# Designing a minibinder against a haloacid dehalogenase-like hydrolase

A phenylalanine, first of three in a row along a strand, marks this site on a haloacid dehalogenase-like hydrolase from Flavobacteriaceae. Other hydrophobic residues surround it, with charged and polar ones around the rim. The binder has 90 residues. Every structure here, and every gain, loss or tie, is a computed estimate rather than a measurement.

Target sequence: MKISFDFDSTLSEPEMQELALKFISKGVDVSVTTSRREKMQGLNFSNEDLFEVTDKLGINRDKVVFTNFNPKYQYLKDFDMHFDDDEVEINDINNFPIKCIGFFFEPKVNTNLEKQY

Starting binder: MKIKTLKDVKKLADQFLFILRLILLVDDENREEAEDLISKIEDFLYENDEDEEEDYEEVYEEFEELYEEVNEYFKKNGYRFKLPPFEEEN

In silico complex, binder last:
């Protein structure tokens, strides 16, 4: 079984990091599939924030897929599931004839304190 | 996802089983409720396990109910997950 997580607003959050660790502990093959570029040309920053998380989780760096802003479904043909907060990417994955199931993770926007009852 | 045929509905129902079983690997707190949902979806697939398409409209309505039950399960248990949206294609 092979599953994938987006990084930004997904695996970057502690809640999803804990979920990924639980999957890894059960022997699931976990990867990261991100729209980022592997090399940050013309910029003074890197993917260090991403690699700090993947190193902490024990995800090998060769398990990080950089799509360079290309549609993610093109990189997910061998995956069973992908978690992402981007509805467009999830819809693309689920509308193409690949085995991968896109599972939508709602981004944390506002607390729903008024809806507690 | 776009749904035209009973095969599309059955494919989505299989995906719901896969998602629920994956969650059960890592979450025991609400195992019984998730197992009940899995059983309902398995029964749905068994009852509609024909080689040919049958009553599409009735099967689609039952599928919509399962979709809502699974999303309610996630919401009730504090998950920020939702099943992928789908639409019927004319």
């Amino acid at each position: 079984m092979k599953i994938s997580f987006d990084f930004d607003s997904t695996l970057s959050e502690p809640e999803m990091q804990e979920l990924a660790l639980k999957f890894i502990s059960k022997g699931v093959d976990v990867s990261v599939t991100t729209s980022r570029r592997e090399k940050m040309q013309g910029l003074n920053f890197s993917n260090e924030d991403l690699f700090e998380v993947t190193d902490k989780l024990g995800i090998n760096r060769d398990k990080v897929v950089f799509t360079n802003f290309n549609p993610k479904y093109q990189y997910l043909k061998d995956f069973d599931m992908h978690f992402d907060d981007d509805e467009v990417e999830i819809n693309d994955i689920n509308n193409f004839p690949i085995k991968c199931i896109g599972f939508f993770f709602e981004p944390k926007v506002n607390t729903n304190l008024e809806k507690q009852y | 996802m776009k749904i035209k045929t009973l095969k599309d509905v059955k494919k989505l129902a299989d995906q719901f089983l896969f998602i629920l079983r994956l969650i059960l690997l890592v979450d025991d707190e609400n195992r019984e409720e998730a197992e009940d949902l899995i059983s309902k979806i398995e029964d749905f697939l068994y009852e509609n396990d024909e080689d040919e398409e049958e009553d599409y409209e009735e099967v689609y309505e039952e599928f919509e109910e399962l979709y809502e039950e699974v999303n309610e399960y996630f919401k009730k248990n504090g998950y920020r997950f939702k099943l992928p949206p789908f639409e019927e294609e004319n």

The binder initially meets the site through its first helix, part of its third, and the loop that follows. Each design changes the incumbent, the best binder so far, and is compared with it.

## 1. Valine 26 to alanine, arginine 80 to tryptophan

Binder Val26 rests against target Lys22 and Phe23. Binder Arg80 forms salt bridges with target Glu13 and Glu15, bonds to the Glu106 backbone, and lies along Phe105, Pro107 and Lys108.

The design ranks lower. No reliable pose emerges, so neither change can be singled out.

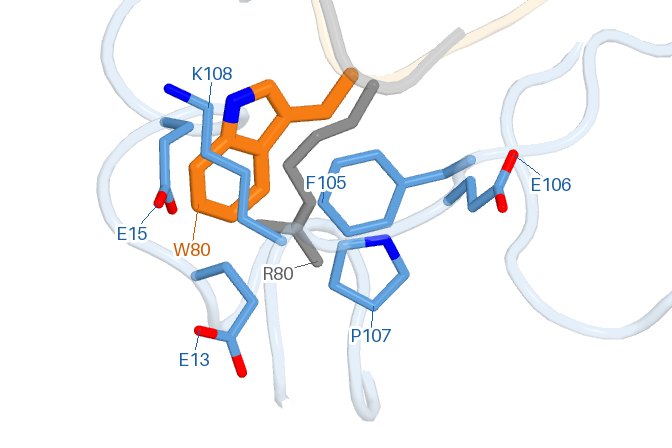
Arginine 80 to tryptophan, old side chain gray and new orange, with target Glu13, Glu15 and Phe105 to Lys108 in blue. Dashes in these pictures mark polar contacts in a single prediction; some don't hold up in repeat predictions, and the text doesn't count them.

## 2. Arginine 80 to asparagine

Binder Arg80, which reaches target Glu13 and Glu15, becomes shorter and neutral.

This design comes out behind in the prediction. Asparagine keeps the backbone bonds to target Glu106 but loses both salt bridges, the likely cost.

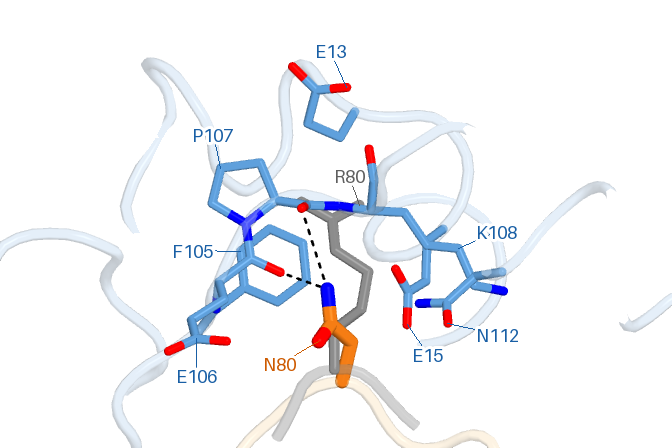
Arginine 80 to asparagine, near target Glu13, Glu15 and Glu106.

## 3. Phenylalanine 18 to lysine, lysine 82 to arginine

Binder Phe18 lies against target Met1, Asp80 and Met81. Binder Lys82 pairs backbones with target Phe104 and forms a salt bridge with Glu106.

The pair ranks higher, and both changes enter the incumbent. Arg82 keeps the lysine's contacts, while Lys18 only grazes the target methionines. Binder Leu22 gains target Val28, and binder Ile19 trades target Ile101 for Phe83. Losing the ring may let the helix settle differently, but the credit cannot be divided.

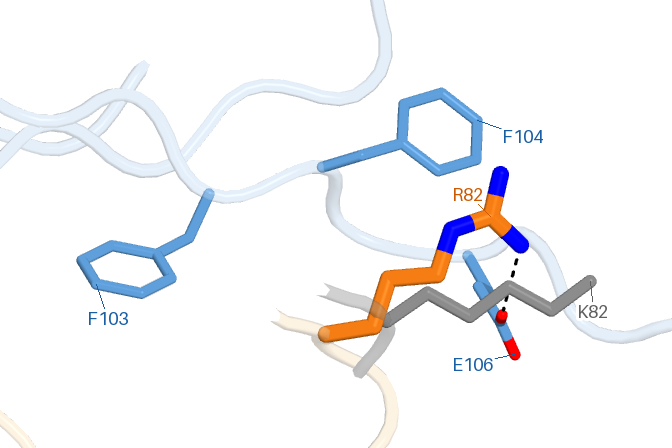
Lysine 82 to arginine, beside target Phe103, Phe104 and Glu106.

## 4. Methionine 1 to aspartate

Binder Met1 touches target Asn94 and hydrogen-bonds through its backbone to Asn95.

The ranking is about level, and the incumbent stays. Aspartate merely brushes target Asn95 and Pro97, while the first helix gains some contacts and loses others. The methionine side chain appears dispensable.

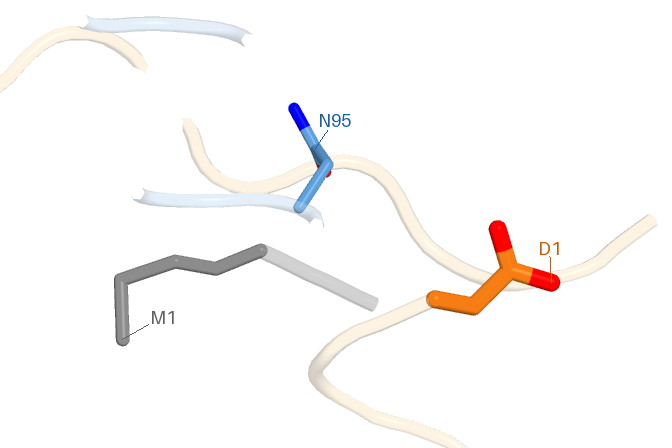
Methionine 1 to aspartate near target Asn95, with the old binder overlaid on the new pose.

## 5. Leucine 22 to valine

Binder Leu22, on the first helix, sits among target Met1, Ile3, Phe23, Val28 and Met81.

Valine ranks worse. It no longer reaches target Ile3 or Val28, suggesting that this hydrophobic pocket needs leucine's length.

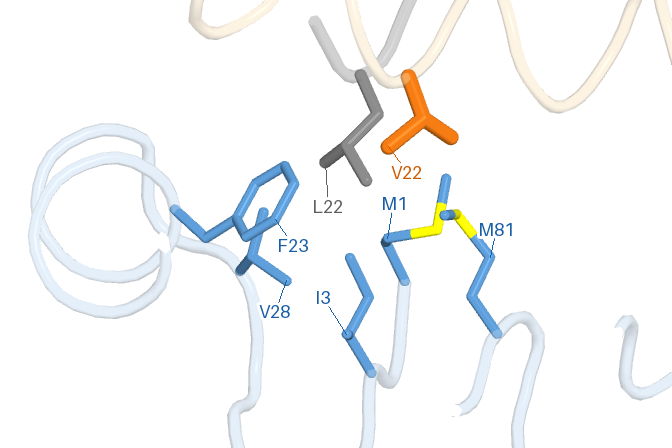
Leucine 22 to valine, among target Met1, Ile3, Phe23, Val28 and Met81.

## 6. Leucine 22 to glycine, arginine 80 to asparagine

Binder Leu22 fills that pocket, and binder Arg80 pairs with target Glu13 and Glu15.

The combination ranks lower. Glycine leaves the pocket nearly empty and can destabilize a helix, while asparagine again gives up the salt bridges. Either could contribute.

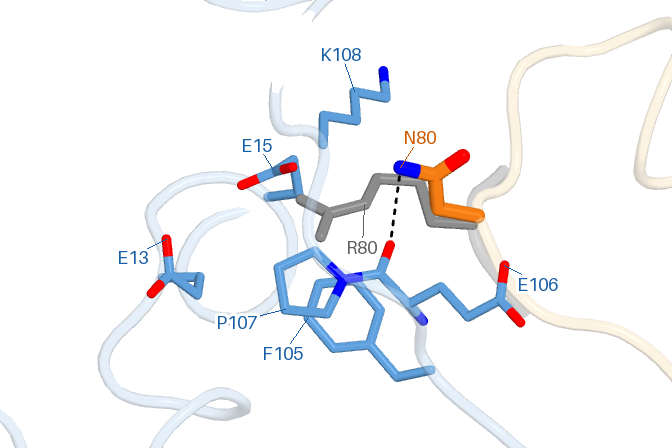
Arginine 80 to asparagine, with target Glu13, Glu15 and Phe105 to Lys108.

## 7. Isoleucine 19 to tryptophan

Binder Ile19, also on the first helix, contacts target Met81, Phe83 and Phe103.

Tryptophan comes out behind in the prediction. It touches the same partners, and binder Met1 loses its bond to target Asn95. Crowding is plausible, but the contacts offer no clear explanation.

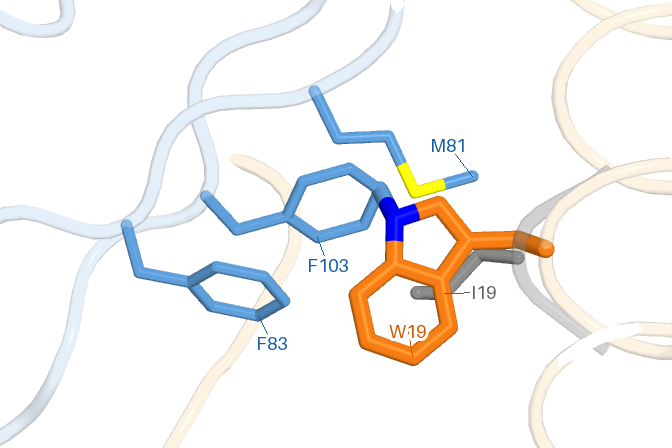
Isoleucine 19 to tryptophan, against target Met81, Phe83 and Phe103.

## 8. Arginine 82 to glutamate

Binder Arg82 pairs backbones with target Phe104 and forms a salt bridge with Glu106.

Reversing the charge leaves the ranking essentially unchanged, and arginine stays. Glutamate faces a like charge in target Glu106 but preserves the backbone pairing, which probably matters more than the salt bridge.

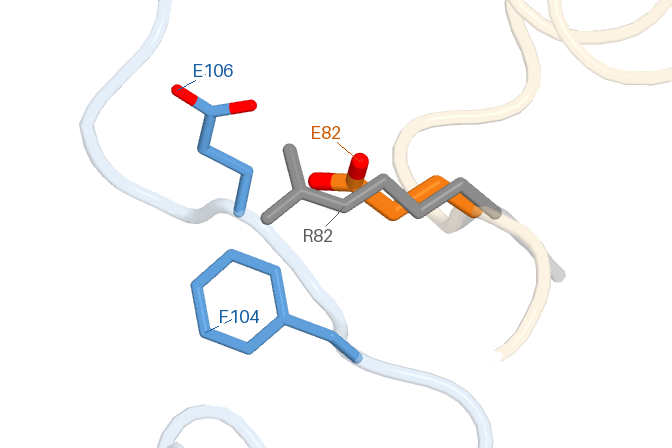
Arginine 82 to glutamate, beside target Phe104 and Glu106.

## 9. Leucine 22 to tyrosine

Binder Leu22, in the pocket lined by target Ile3, Phe23 and Val28, becomes aromatic.

The design ranks worse. Tyrosine hydrogen-bonds to target Asp80 and keeps both methionines, but abandons those three lining residues. The polar bond apparently cannot repay the lost packing.

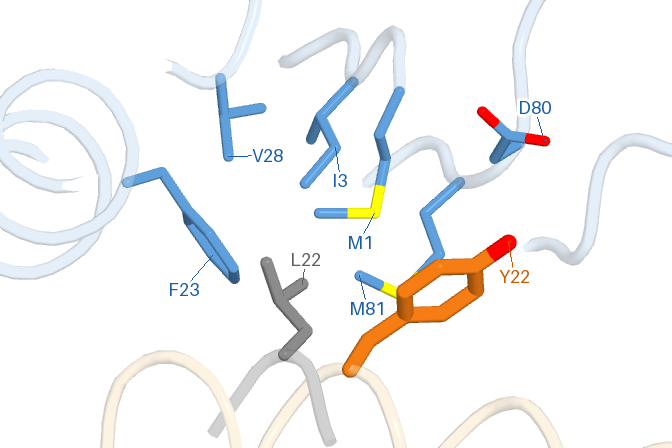
Leucine 22 to tyrosine, with target Ile3, Phe23, Val28 and Asp80.

## 10. Leucine 83 to isoleucine

Binder Leu83, in the loop after the third helix, leans on target Phe103.

This design ranks far higher and becomes the incumbent. Isoleucine covers target Ile101 as well as Phe103. Binder Met1 exchanges its earlier contacts for backbone bonds with target Asn94 and Phe96, and binder Gln15 bonds to target Asp80. Branching next to the backbone favors an extended chain, which may seat the loop better along the target strand.

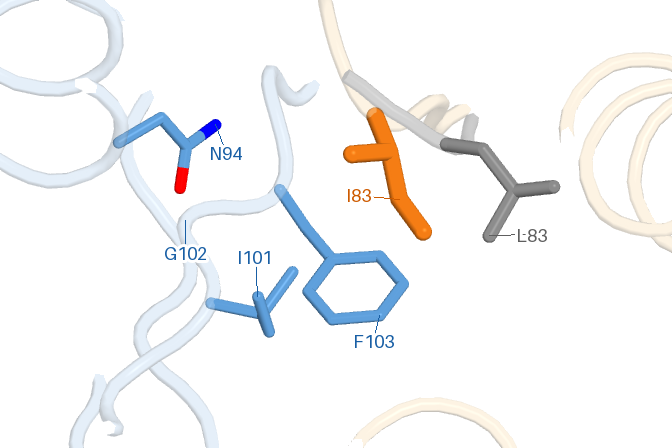
Leucine 83 to isoleucine, with target Asn94, Ile101, Gly102 and Phe103.

## 11. Aspartate 14 to arginine

Binder Asp14, on the first helix, has no lasting contact with the target.

The result is a near tie, so aspartate stays. Arginine finds no partner either, which probably explains the indifference, although binder Gln15 loses its bond to target Asp80.

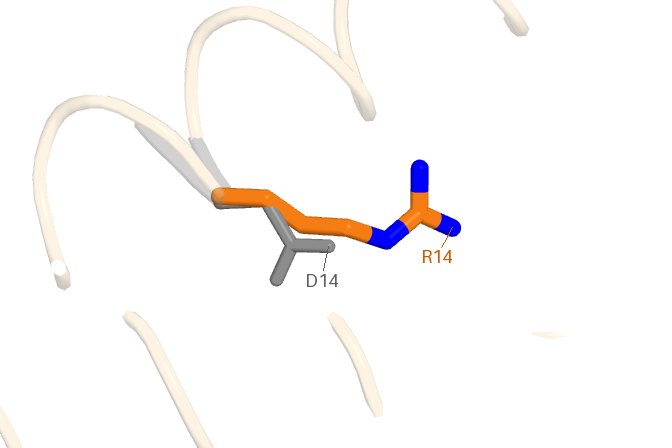
Aspartate 14 to arginine, with no target residue close enough to draw.

## 12. Phenylalanine 86 to isoleucine, glutamate 87 to proline

Near the binder's end, Phe86 lies against target Asn94 and Ile101. Binder Glu87 touches target Asn95 and bonds to it through its backbone.

The pair ranks far worse. Isoleucine makes no stable contact, proline loses the bond, and binder Met1 releases target Phe96. The tail seems to lose its anchorage, though this design cannot apportion the cost.

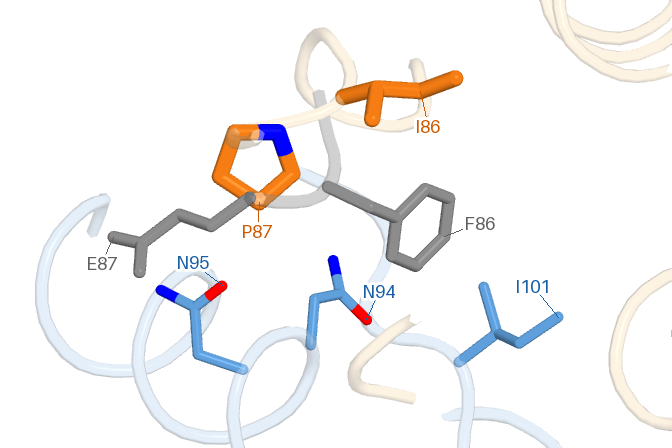
Phenylalanine 86 to isoleucine and glutamate 87 to proline, near target Asn94, Asn95 and Ile101.

## 13. Valine 70 to methionine, arginine 80 to asparagine

Binder Val70, on the third helix, makes no regular target contact. Binder Arg80 now has a salt bridge only to target Glu15, and also touches Phe105, Glu106 and Lys108.

The design ranks about the same and is not kept. Methionine stays off the interface. Asparagine hydrogen-bonds to target Glu15 and retains the packing and backbone pairing, perhaps enough to replace arginine in this setting.

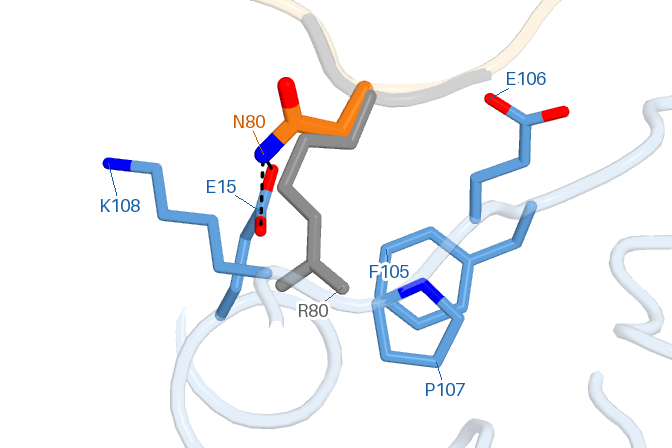
Arginine 80 to asparagine, beside target Glu15, Phe105, Glu106 and Lys108.

## 14. Arginine 80 to asparagine, proline 85 to isoleucine

Binder Arg80 pairs with target Glu15, while binder Pro85, further along the loop, has no persistent target contact.

This combination comes out far behind in the prediction. Asparagine still bonds to target Glu15, and isoleucine finds no partner. Binder Phe86 loses target Ile101, and binder Met1 and Gln15 lose bonds to target Phe96 and Asp80. Since design 13 tolerates asparagine, suspicion falls on removing the proline, whose ring may hold the loop in shape.

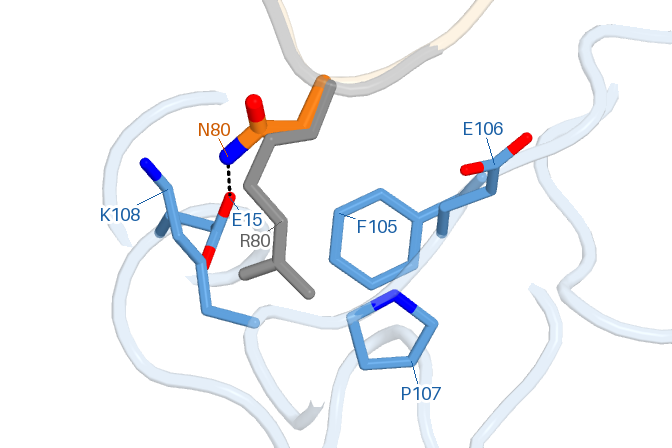
Arginine 80 to asparagine, near target Glu15, Phe105 and Glu106.

## 15. Phenylalanine 81 to proline

Binder Phe81 nestles among target Phe83, Phe103 and Phe105.

Proline ranks far lower. Of those rings it keeps only Phe103, and the whole pose moves. Lost aromatic packing and a constrained backbone probably both contribute.

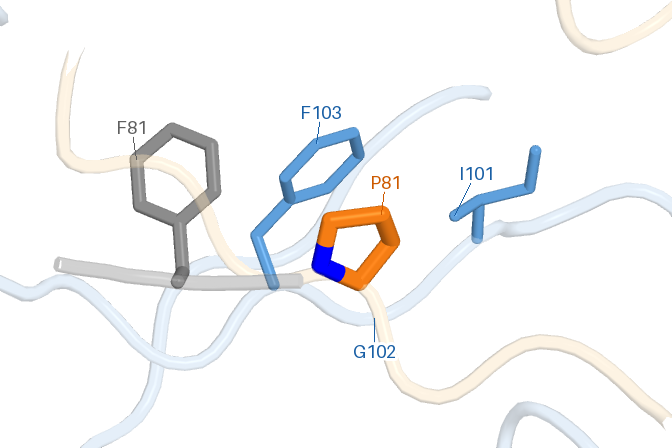
Phenylalanine 81 to proline near target Ile101, Gly102 and Phe103, with the old binder overlaid on the new pose.

## 16. Glutamine 15 to histidine, leucine 22 to aspartate

Binder Gln15 bonds to target Asp80 and touches Lys99 and Ile101. Binder Leu22 contacts target Met1, Ile3, Val28 and Met81.

The design ranks worse. Histidine keeps the packing but not the bond. Aspartate loses target Ile3 and Val28 and puts negative charge near Asp80. That fits the earlier results at position 22, though histidine may share the cost.

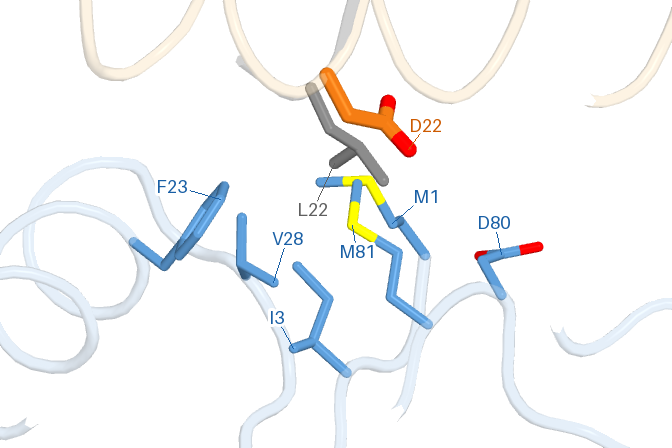
Leucine 22 to aspartate, with target Met1, Ile3, Val28, Asp80 and Met81.

## 17. Arginine 80 to asparagine

Binder Arg80, salt-bridged to target Glu15, is changed alone in the current incumbent.

The ranking holds about even, and arginine stays. Asparagine hydrogen-bonds to target Glu15 and still touches Phe105 and Lys108. In design 2 it replaced an arginine that also reached Glu13, and made no bond to Glu15, which may explain the difference. This result also points further toward the Pro85 change in design 14.

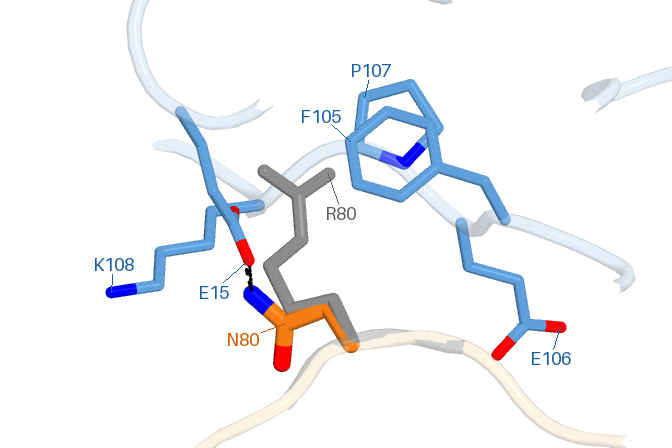
Arginine 80 to asparagine, with target Glu15 and Phe105 to Lys108.

## 18. Glutamate 87 to proline

Binder Glu87 rests on target Asn95 and bonds to it through its backbone.

The design ranks lower. Proline keeps the contact but loses the bond, plausibly because it has no backbone amide hydrogen. The drop is smaller than in design 12, suggesting that replacing Phe86 adds to the loss there.

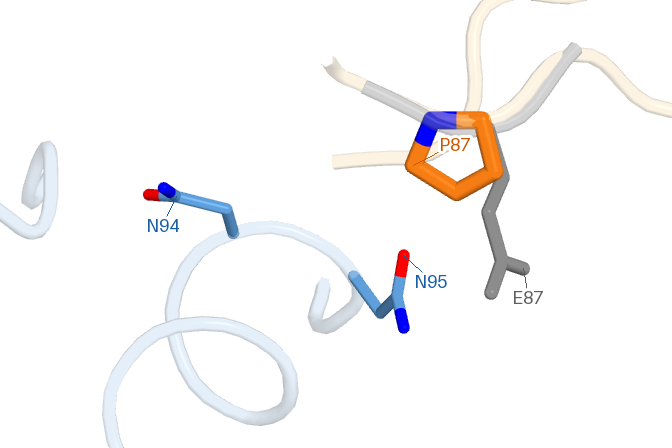
Glutamate 87 to proline, beside target Asn94 and Asn95.

## What this target wants

The best binder is design 10, which carries phenylalanine 18 to lysine, lysine 82 to arginine and leucine 83 to isoleucine. It ranks far higher than the start, with a confidently predicted interface.

Final binder: MKIKTLKDVKKLADQFLKILRLILLVDDENREEAEDLISKIEDFLYENDEDEEEDYEEVYEEFEELYEEVNEYFKKNGYRFRIPPFEEEN

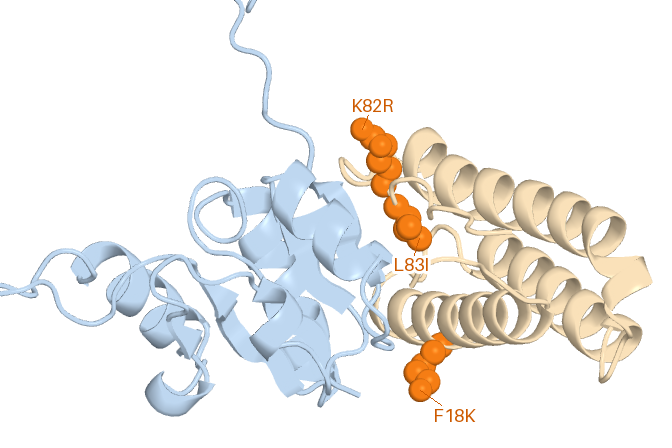
The final complex, target pale blue and binder pale orange, with side chains that differ from the start as orange spheres.

The predictions favor a hydrophobic center built around target Phe103. In the binder's loop, that means aromatic Phe81 among the target phenylalanines and branched Ile83 across target Ile101 and Phe103. Binder Pro85 appears to shape the loop, and Phe86 to anchor it against target Asn94 and Ile101. On the first helix, medium-sized aliphatic side chains fare best: Ile19 over target Met81 and Phe103, and Leu22 reaching target Ile3 and Val28.

At the rim, the predictions favor backbone bonds from binder positions 80, 82 and 87 to target Glu106, Phe104 and Asn95. Charge is more negotiable at binder positions 1, 14 and 82. Position 80 takes arginine, or asparagine where it can bond to target Glu15.

They disfavor tryptophan at binder position 19, smaller, aromatic or acidic residues at 22, and proline at 81 or 87, and they argue against replacing Pro85 or Phe86.